The starting design is a 78-residue minibinder with two helices, and the prediction finds no dependable way for it to sit on its target, a DUF1285 domain-containing protein from Oceanobacter. All structures and changes in binding described here are computed, not measured.

Target sequence: MSLQSLLEALGKQPSGMLPPVKDWHPDFCGEIDIRIDAAGNWFHEGGQITREPLVRLFASVLRKDGNDYFLVTPQEKLQIQVEDVPFQIIAIERQNGVIQGITNVGDSFEISASQPFESDMQNGVDVPVVDIRQGLKARLGRNAYYQLIDWCEEDNGRYFVRSGDYRYWFEGLTD

Starting binder sequence: NIIEAFLEVREEIMEEIKELVKDIVKAIEEIEDDDDDDEDKRRKRRKKIKSYFRFLPFLLALLGFLQELFAEELEEEQ

Predicted structure:
Amino acid sequence: MSLQSLLEALGKQPSGMLPPVKDWHPDFCGEIDIRIDAAGNWFHEGGQITREPLVRLFASVLRKDGNDYFLVTPQEKLQIQVEDVPFQIIAIERQNGVIQGITNVGDSFEISASQPFESDMQNGVDVPVVDIRQGLKARLGRNAYYQLIDWCEEDNGRYFVRSGDYRYWFEGLTD
Amino acid sequence: NIIEAFLEVREEIMEEIKELVKDIVKAIEEIEDDDDDDEDKRRKRRKKIKSYFRFLPFLLALLGFLQELFAEELEEEQ
Repeated sequence: MSLQSLLEALGKQPSGMLPPVKDWHPDFCGEIDIRIDAAGNWFHEGGQITREPLVRLFASVLRKDGNDYFLVTPQEKLQIQVEDVPFQIIAIERQNGVIQGITNVGDSFEISASQPFESDMQNGVDVPVVDIRQGLKARLGRNAYYQLIDWCEEDNGRYFVRSGDYRYWFEGLTD
Repeated sequence: NIIEAFLEVREEIMEEIKELVKDIVKAIEEIEDDDDDDEDKRRKRRKKIKSYFRFLPFLLALLGFLQELFAEELEEEQ
């Protein structure tokens, strides 16, 4: 079981066996110069952390408390900086009418009423986000955004996409 | 392979620890050789060293958690 959870935390297909960071209550240990930029890249002291398995491991112990983000172990809670949201949606597809996607750190998700696209206006354009887990959000990357627009349907000058019975209506567009 | 994934993640953490230790040693050596009286530069350098010293315990804690997780899995299979 625990080894299965490790493999899921390393970016294999999840079965919901991520590290139980929400159950850990260590003392706050301070801020560290780790930054996630708007494209989902991780940096420590300005040097990019490029080893993908390590980035996925860090993402598995990432937690959002209020408006702040932390890397958490049973003994440590370190505040980091996130410029926009921590994750990027790098690919989406539609299978049996349901939109499914994957983040840059290997999370898989399905769009539904219980895990919807959320509207987020960026310089006058709605670039949706998804709450992947426990307030950790992912923003549609460029290619995924264009794919989503390609699936768009119109109803009375309003635009939406379907995922099963769920419909997401884009903000700020009429016609 | 489960075992290969565990060993790969452990190695990635160990390599990051090695690089961090090198950075700490280098930063300490720069303090000893620094004849710059600029207080702002000294303050920035101390903050950088403090950040490195926070990252190292975190990496060690991750390594410890990973090893405990792997050990628990082996015991459950017996």

What happens when binder glutamate 16 goes to glutamine and leucine 20 to threonine? Both lie in the first helix, with no reliable contacts so far. The variant comes out ahead in the prediction and becomes the running best. The binder now settles into place, with Gln16 against target Leu54 and Thr20 finding no consistent partner. A neutral amide may suit that hydrophobic neighbor better than a charge, though neither mutation is tested alone.

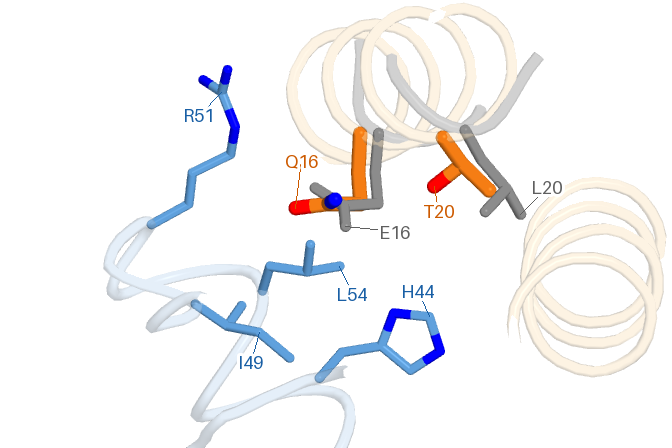
Glutamate 16 to glutamine and leucine 20 to threonine near target Arg51 and Leu54, with old side chains gray, new ones orange and target residues blue. The close-ups each come from a single predicted structure, whose polar contacts are dashed; a bond that most other predictions lack is treated as absent in the text.

How does the second helix take leucine 62 to alanine with phenylalanine 65 to arginine? Leu62 rests on target Leu57, Phe58 and Thr73, and Phe65 on target Met1, Trp24 and Pro74. The pair is predicted to diminish binding sharply, and the placement becomes uncertain. Shrinking one hydrophobic side chain and charging another probably undermines their packing.

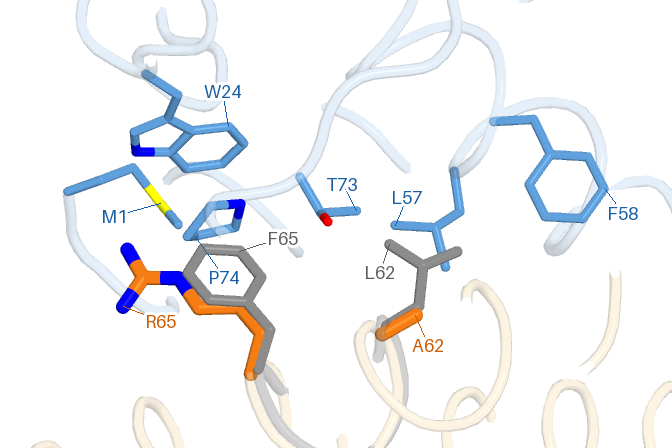
Leucine 62 to alanine and phenylalanine 65 to arginine, overlaid on the earlier pose near target Trp24, Leu57 and Phe58.

What about phenylalanine 65 to glutamine alone, at the same spot beside target Met1, Trp24 and Pro74? This is expected to reduce affinity. No reliable pose remains, suggesting that even an uncharged polar group cannot replace the ring on this nonpolar patch.

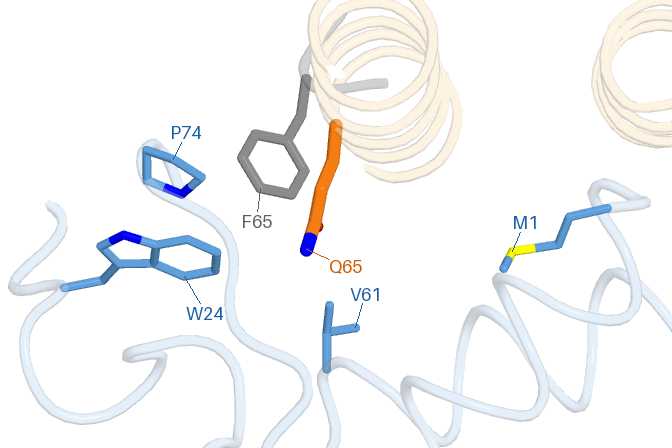
Phenylalanine 65 to glutamine beside target Met1, Trp24 and Pro74.

What follows from serine 51 to histidine with phenylalanine 70 to tryptophan, both in the second helix? Ser51 hydrogen-bonds to target His44, Glu45 and the backbone of Asp33, while Phe70 touches target Leu3. The variant falls far behind in the prediction and has no settled position. Both replacements are bulkier, so either could crowd the interface.

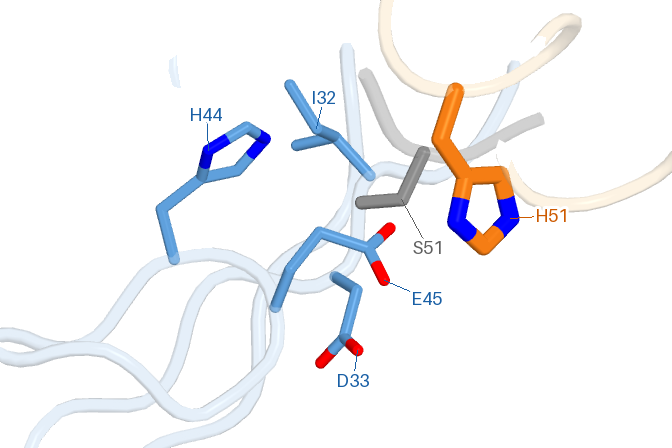
Serine 51 to histidine near target Asp33, His44 and Glu45.

How does glutamate 15 to arginine fare alongside serine 51 to aspartate? Glu15, in the first helix, lies against target Arg51, and binder Ser51 makes the hydrogen bonds just described. The combination is predicted to be very harmful, leaving the docking unresolved. Each mutation puts a charge near a like charge on the target, and this variant cannot separate their effects.

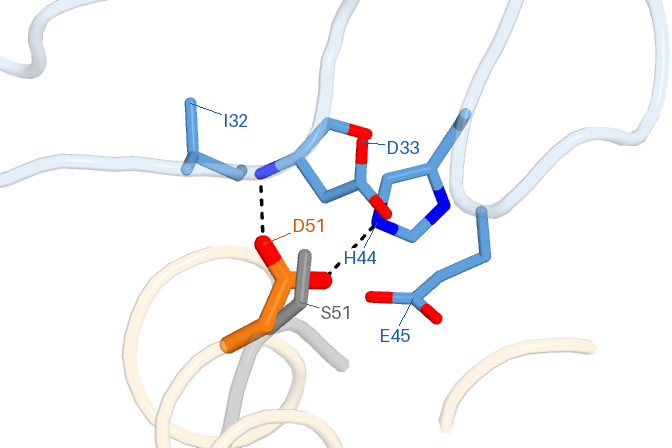
Serine 51 to aspartate near target Asp33, His44 and Glu45.

What comes of phenylalanine 58 to asparagine with leucine 69 to aspartate? In the second helix, binder Phe58 nestles among target Phe58, Leu71, Thr73 and Leu78, and Leu69 meets target Met1 and Leu3. Predicted affinity drops steeply, and no trustworthy pose emerges. The likely cost is putting polar groups on two largely hydrophobic patches.

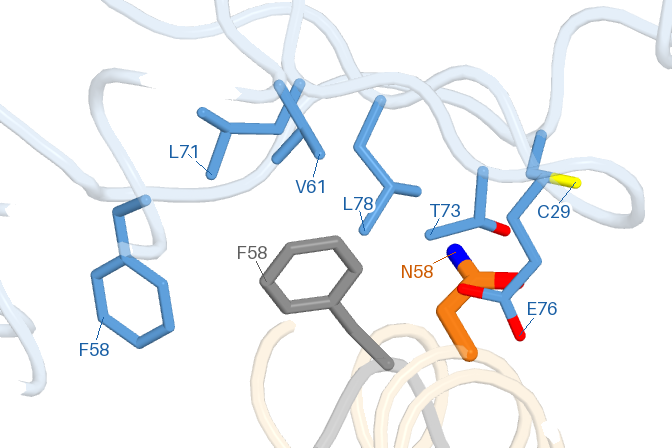
Phenylalanine 58 to asparagine, overlaid on the earlier pose near target Phe58, Leu71 and Leu78.

What if glutamine 16 goes to tryptophan, phenylalanine 55 to tyrosine and alanine 61 to threonine? Gln16 touches target Leu54. In the second helix, Phe55 sits against target Ile32, Ile34, His44 and Phe58, and Ala61 grazes target Thr73 and Gln75. The variant is inferior by the score, and its placement is doubtful. All three side chains grow, so crowding is plausible, but its source is unclear.

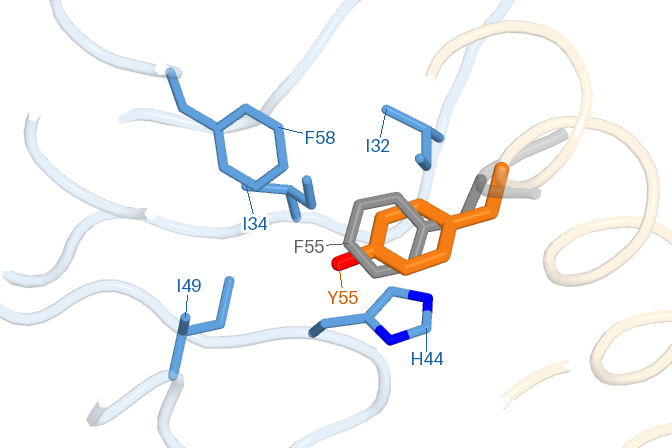
Phenylalanine 55 to tyrosine among target Ile32, Ile34, His44 and Phe58.

What does serine 51 to phenylalanine do at the hydrogen-bonding site by target Asp33, His44 and Glu45? It is expected to reduce affinity greatly, and the binder loses its defined position. The ring offers no side-chain hydrogen bonds and is probably too big for this polar spot.

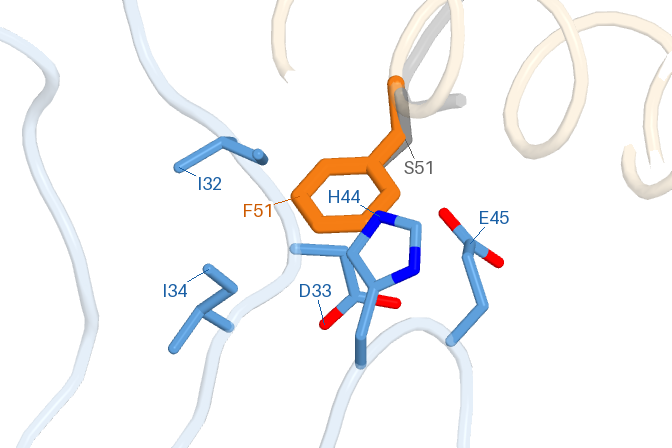
Serine 51 to phenylalanine, overlaid on the earlier pose near target Asp33, His44 and Glu45.

How does phenylalanine 55 to tyrosine behave by itself against target Ile32, Ile34, His44 and Phe58? It is predicted to be harmless but no real gain, so Phe55 stays. Tyrosine keeps the same partners, although binder Ile2 loses touch with target Leu3 and Leu7, and the backbone of Ser51 loses its bond to target His44. The hydroxyl seems tolerated, which points to position 16 or 61 in the earlier triple mutant.

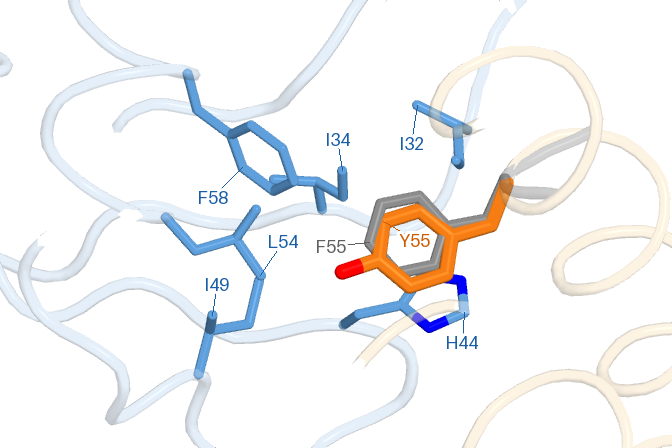
Phenylalanine 55 to tyrosine near target Ile32, His44 and Phe58.

What is the effect of leucine 69 to lysine, where the leucine contacts target Met1 and Leu3? Predicted binding is about unchanged, and Leu69 is kept. Lys69 only brushes target Leu10, and the binder shifts: Ile2 and Ala5 lose contacts with the target's first helix, while binder Phe58 and Leu62 reach target Val61, and Ala61 closes on target Thr73. These gains may offset the losses.

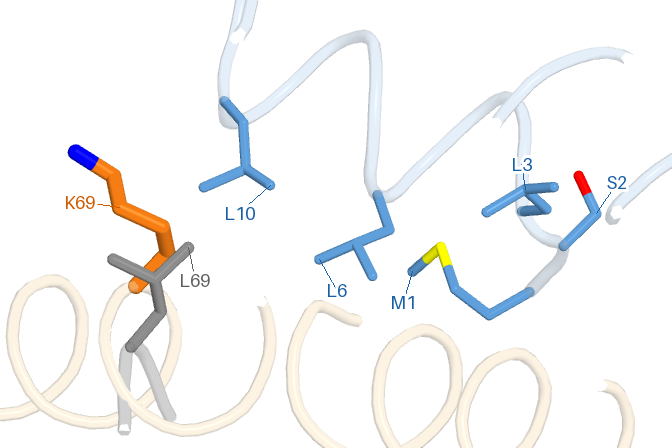
Leucine 69 to lysine near target Met1, Leu3 and Leu10.

What about glutamine 16 to asparagine, at the contact with target Leu54? The variant comes out behind in the prediction, without a convincing pose. Asparagine has the same amide on a chain one carbon shorter, so reach appears to matter.

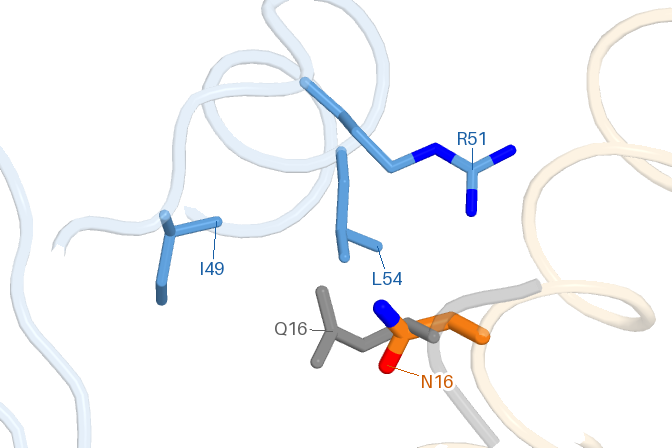
Glutamine 16 to asparagine near target Ile49, Arg51 and Leu54.

Where do glutamate 19 to lysine and leucine 59 to methionine lead? Glu19, in the first helix, forms a salt bridge with target Arg51, and Leu59, in the second, leans on target Phe58. Together they are predicted to diminish binding, and the docking turns uncertain. Repulsion between lysine and arginine is a likely cause, though methionine may contribute.

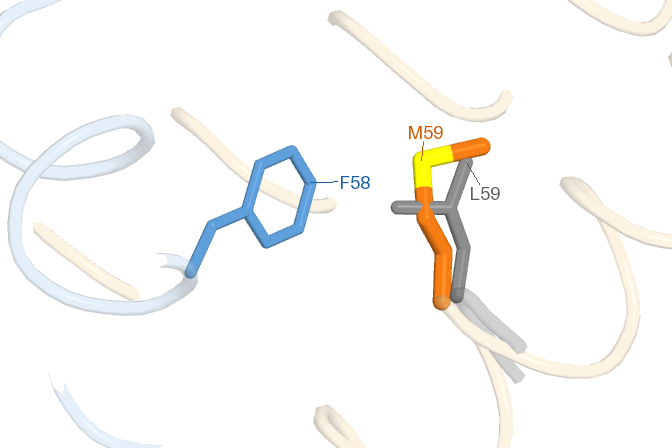
Leucine 59 to methionine beside target Phe58.

How does serine 51 to aspartate do alone, replacing the hydroxyl at target Asp33, His44 and Glu45? It is expected to enhance affinity, and this variant becomes the running best. Asp51 hydrogen-bonds to target His44 and the Asp33 backbone and touches target Ile32, despite the like charge of target Glu45 nearby. Elsewhere, binder Glu12, Phe58 and Ala61 gain contacts, while Arg54 and Phe65 lose some. A compact hydrogen-bond acceptor seems to fit, which implicates Arg15 in the earlier pairing.

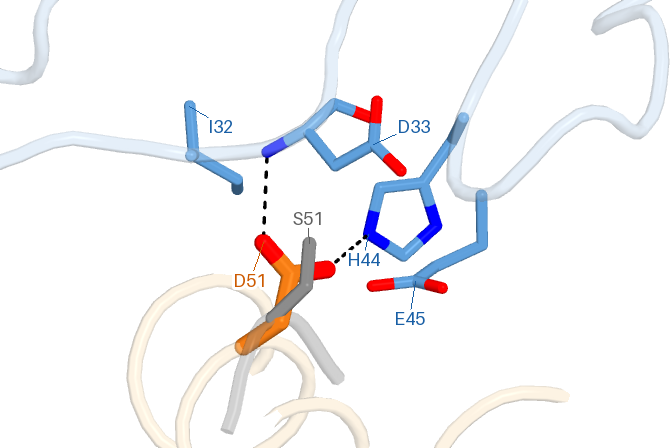
Serine 51 to aspartate among target Ile32, Asp33, His44 and Glu45.

What results from alanine 5 to leucine with leucine 69 to phenylalanine? In the current pose, Ala5 in the first helix touches target Met1, and Leu69 touches target Leu7. The pair is predicted to be harmful. Leu5 has no lasting partner and Phe69 meets target Met17, so the larger side chains may fit poorly against the target's first helix.

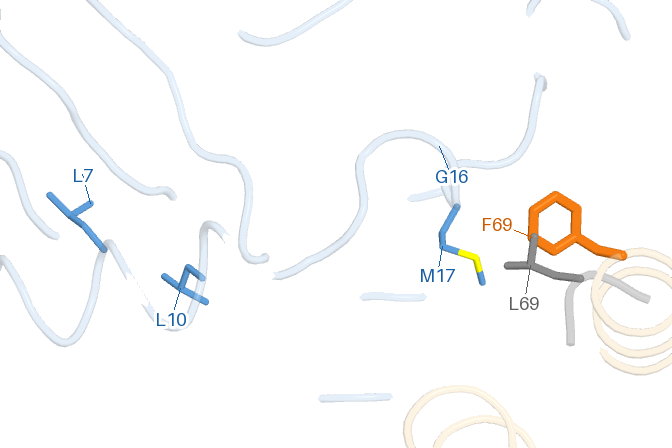
Leucine 69 to phenylalanine near target Leu7, Leu10 and Met17.

What happens with glutamate 12 to lysine and phenylalanine 58 to isoleucine? Glu12, in the first helix, forms a salt bridge with target Arg51 and touches target Pro53, while binder Phe58 contacts target Phe58, Val61, Leu71 and Thr73. The variant is far inferior by the score and cannot be placed reliably. The reversed charge may repel the arginine, isoleucine may underfill the ring's space, or both.

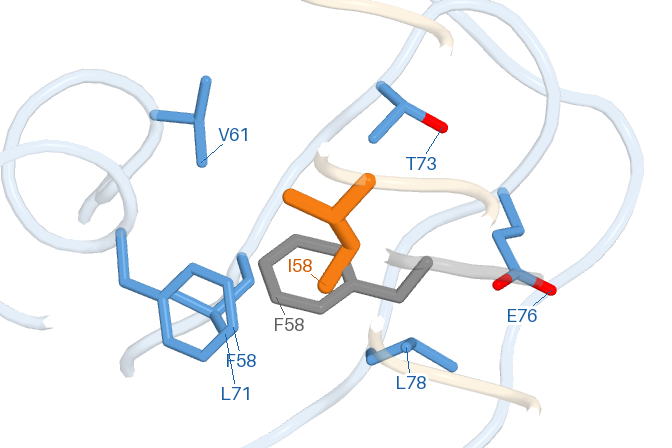
Phenylalanine 58 to isoleucine near target Phe58, Val61 and Leu71.

What of isoleucine 2 to tyrosine, lysine 47 to arginine and proline 57 to glutamine? Ile2, in the first helix, lies on target Leu6 and Leu10. In the second, Lys47 has no regular partner and Pro57 skims target Glu76. The set is predicted to boost binding greatly and becomes the running best. Tyr2 rests on target Leu3, Arg47 forms a salt bridge with target Glu45, and Gln57 still only skims target Glu76. The backbone of binder Phe58 gains a hydrogen bond to that glutamate, while Glu12 loses its packing against target Arg51. The new salt bridge, the aromatic contact and relief of a proline kink could each help, but none is isolated.

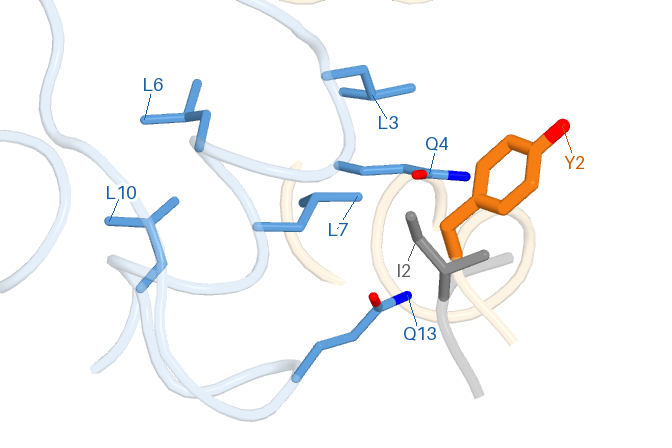
Isoleucine 2 to tyrosine near target Leu3, Leu6 and Leu10.

What if phenylalanine 6 goes to tryptophan, phenylalanine 58 to lysine and alanine 61 to phenylalanine? Phe6, in the first helix, touches target Leu3, binder Phe58 fills the patch around target Phe58, Val61, Leu71 and Leu78, and Ala61 meets target Thr73. The variant lands far behind in the prediction, with no credible pose. Burying a charge is probably costly, and the larger rings may add crowding.

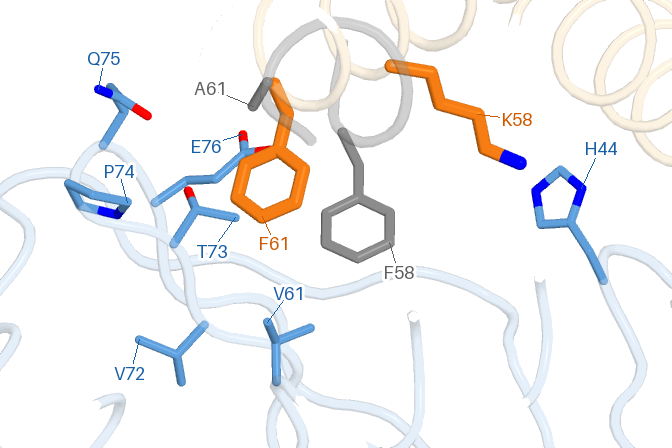
Phenylalanine 58 to lysine and alanine 61 to phenylalanine, overlaid on the earlier pose near target Val61, Thr73 and Glu76.

The best design overall carries Tyr2, Gln16, Thr20, Arg47, Asp51 and Gln57. It comes out far ahead of the start in the prediction, with a confidently modelled interface.

Final binder sequence: NYIEAFLEVREEIMEQIKETVKDIVKAIEEIEDDDDDDEDKRRKRRRKIKDYFRFLQFLLALLGFLQELFAEELEEEQ

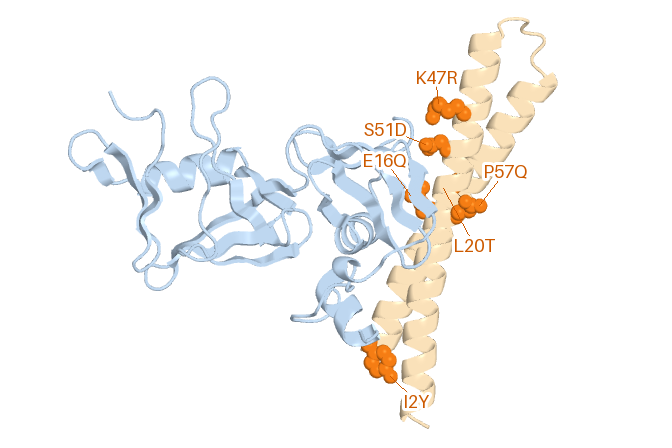
The final complex, with the target pale blue, the binder pale orange and side chains that differ from the start as orange spheres.

The predictions favor a hydrophobic face on the binder's second helix: phenylalanine or tyrosine at 55 against target Ile32 and Ile34, Phe58 and Leu62 around target Phe58 and Val61, and Phe65 against target Trp24. Binder Tyr2, Phe6, Leu66, Leu69 and Phe70 gather on target Leu3, although position 69 tolerates lysine. Around this core, they favor glutamine's reach at 16, a small polar residue at 51 (aspartate over serine), glutamates at 12, 15 and 19 facing target Arg51, and Arg47 facing target Glu45.

They disfavor a bulky ring at 51, asparagine at 16 and a polar side chain at 65. On the weaker evidence of combined mutations, they also disfavor replacing binder Phe58, enlarging Ala61 and placing positive charges opposite target Arg51.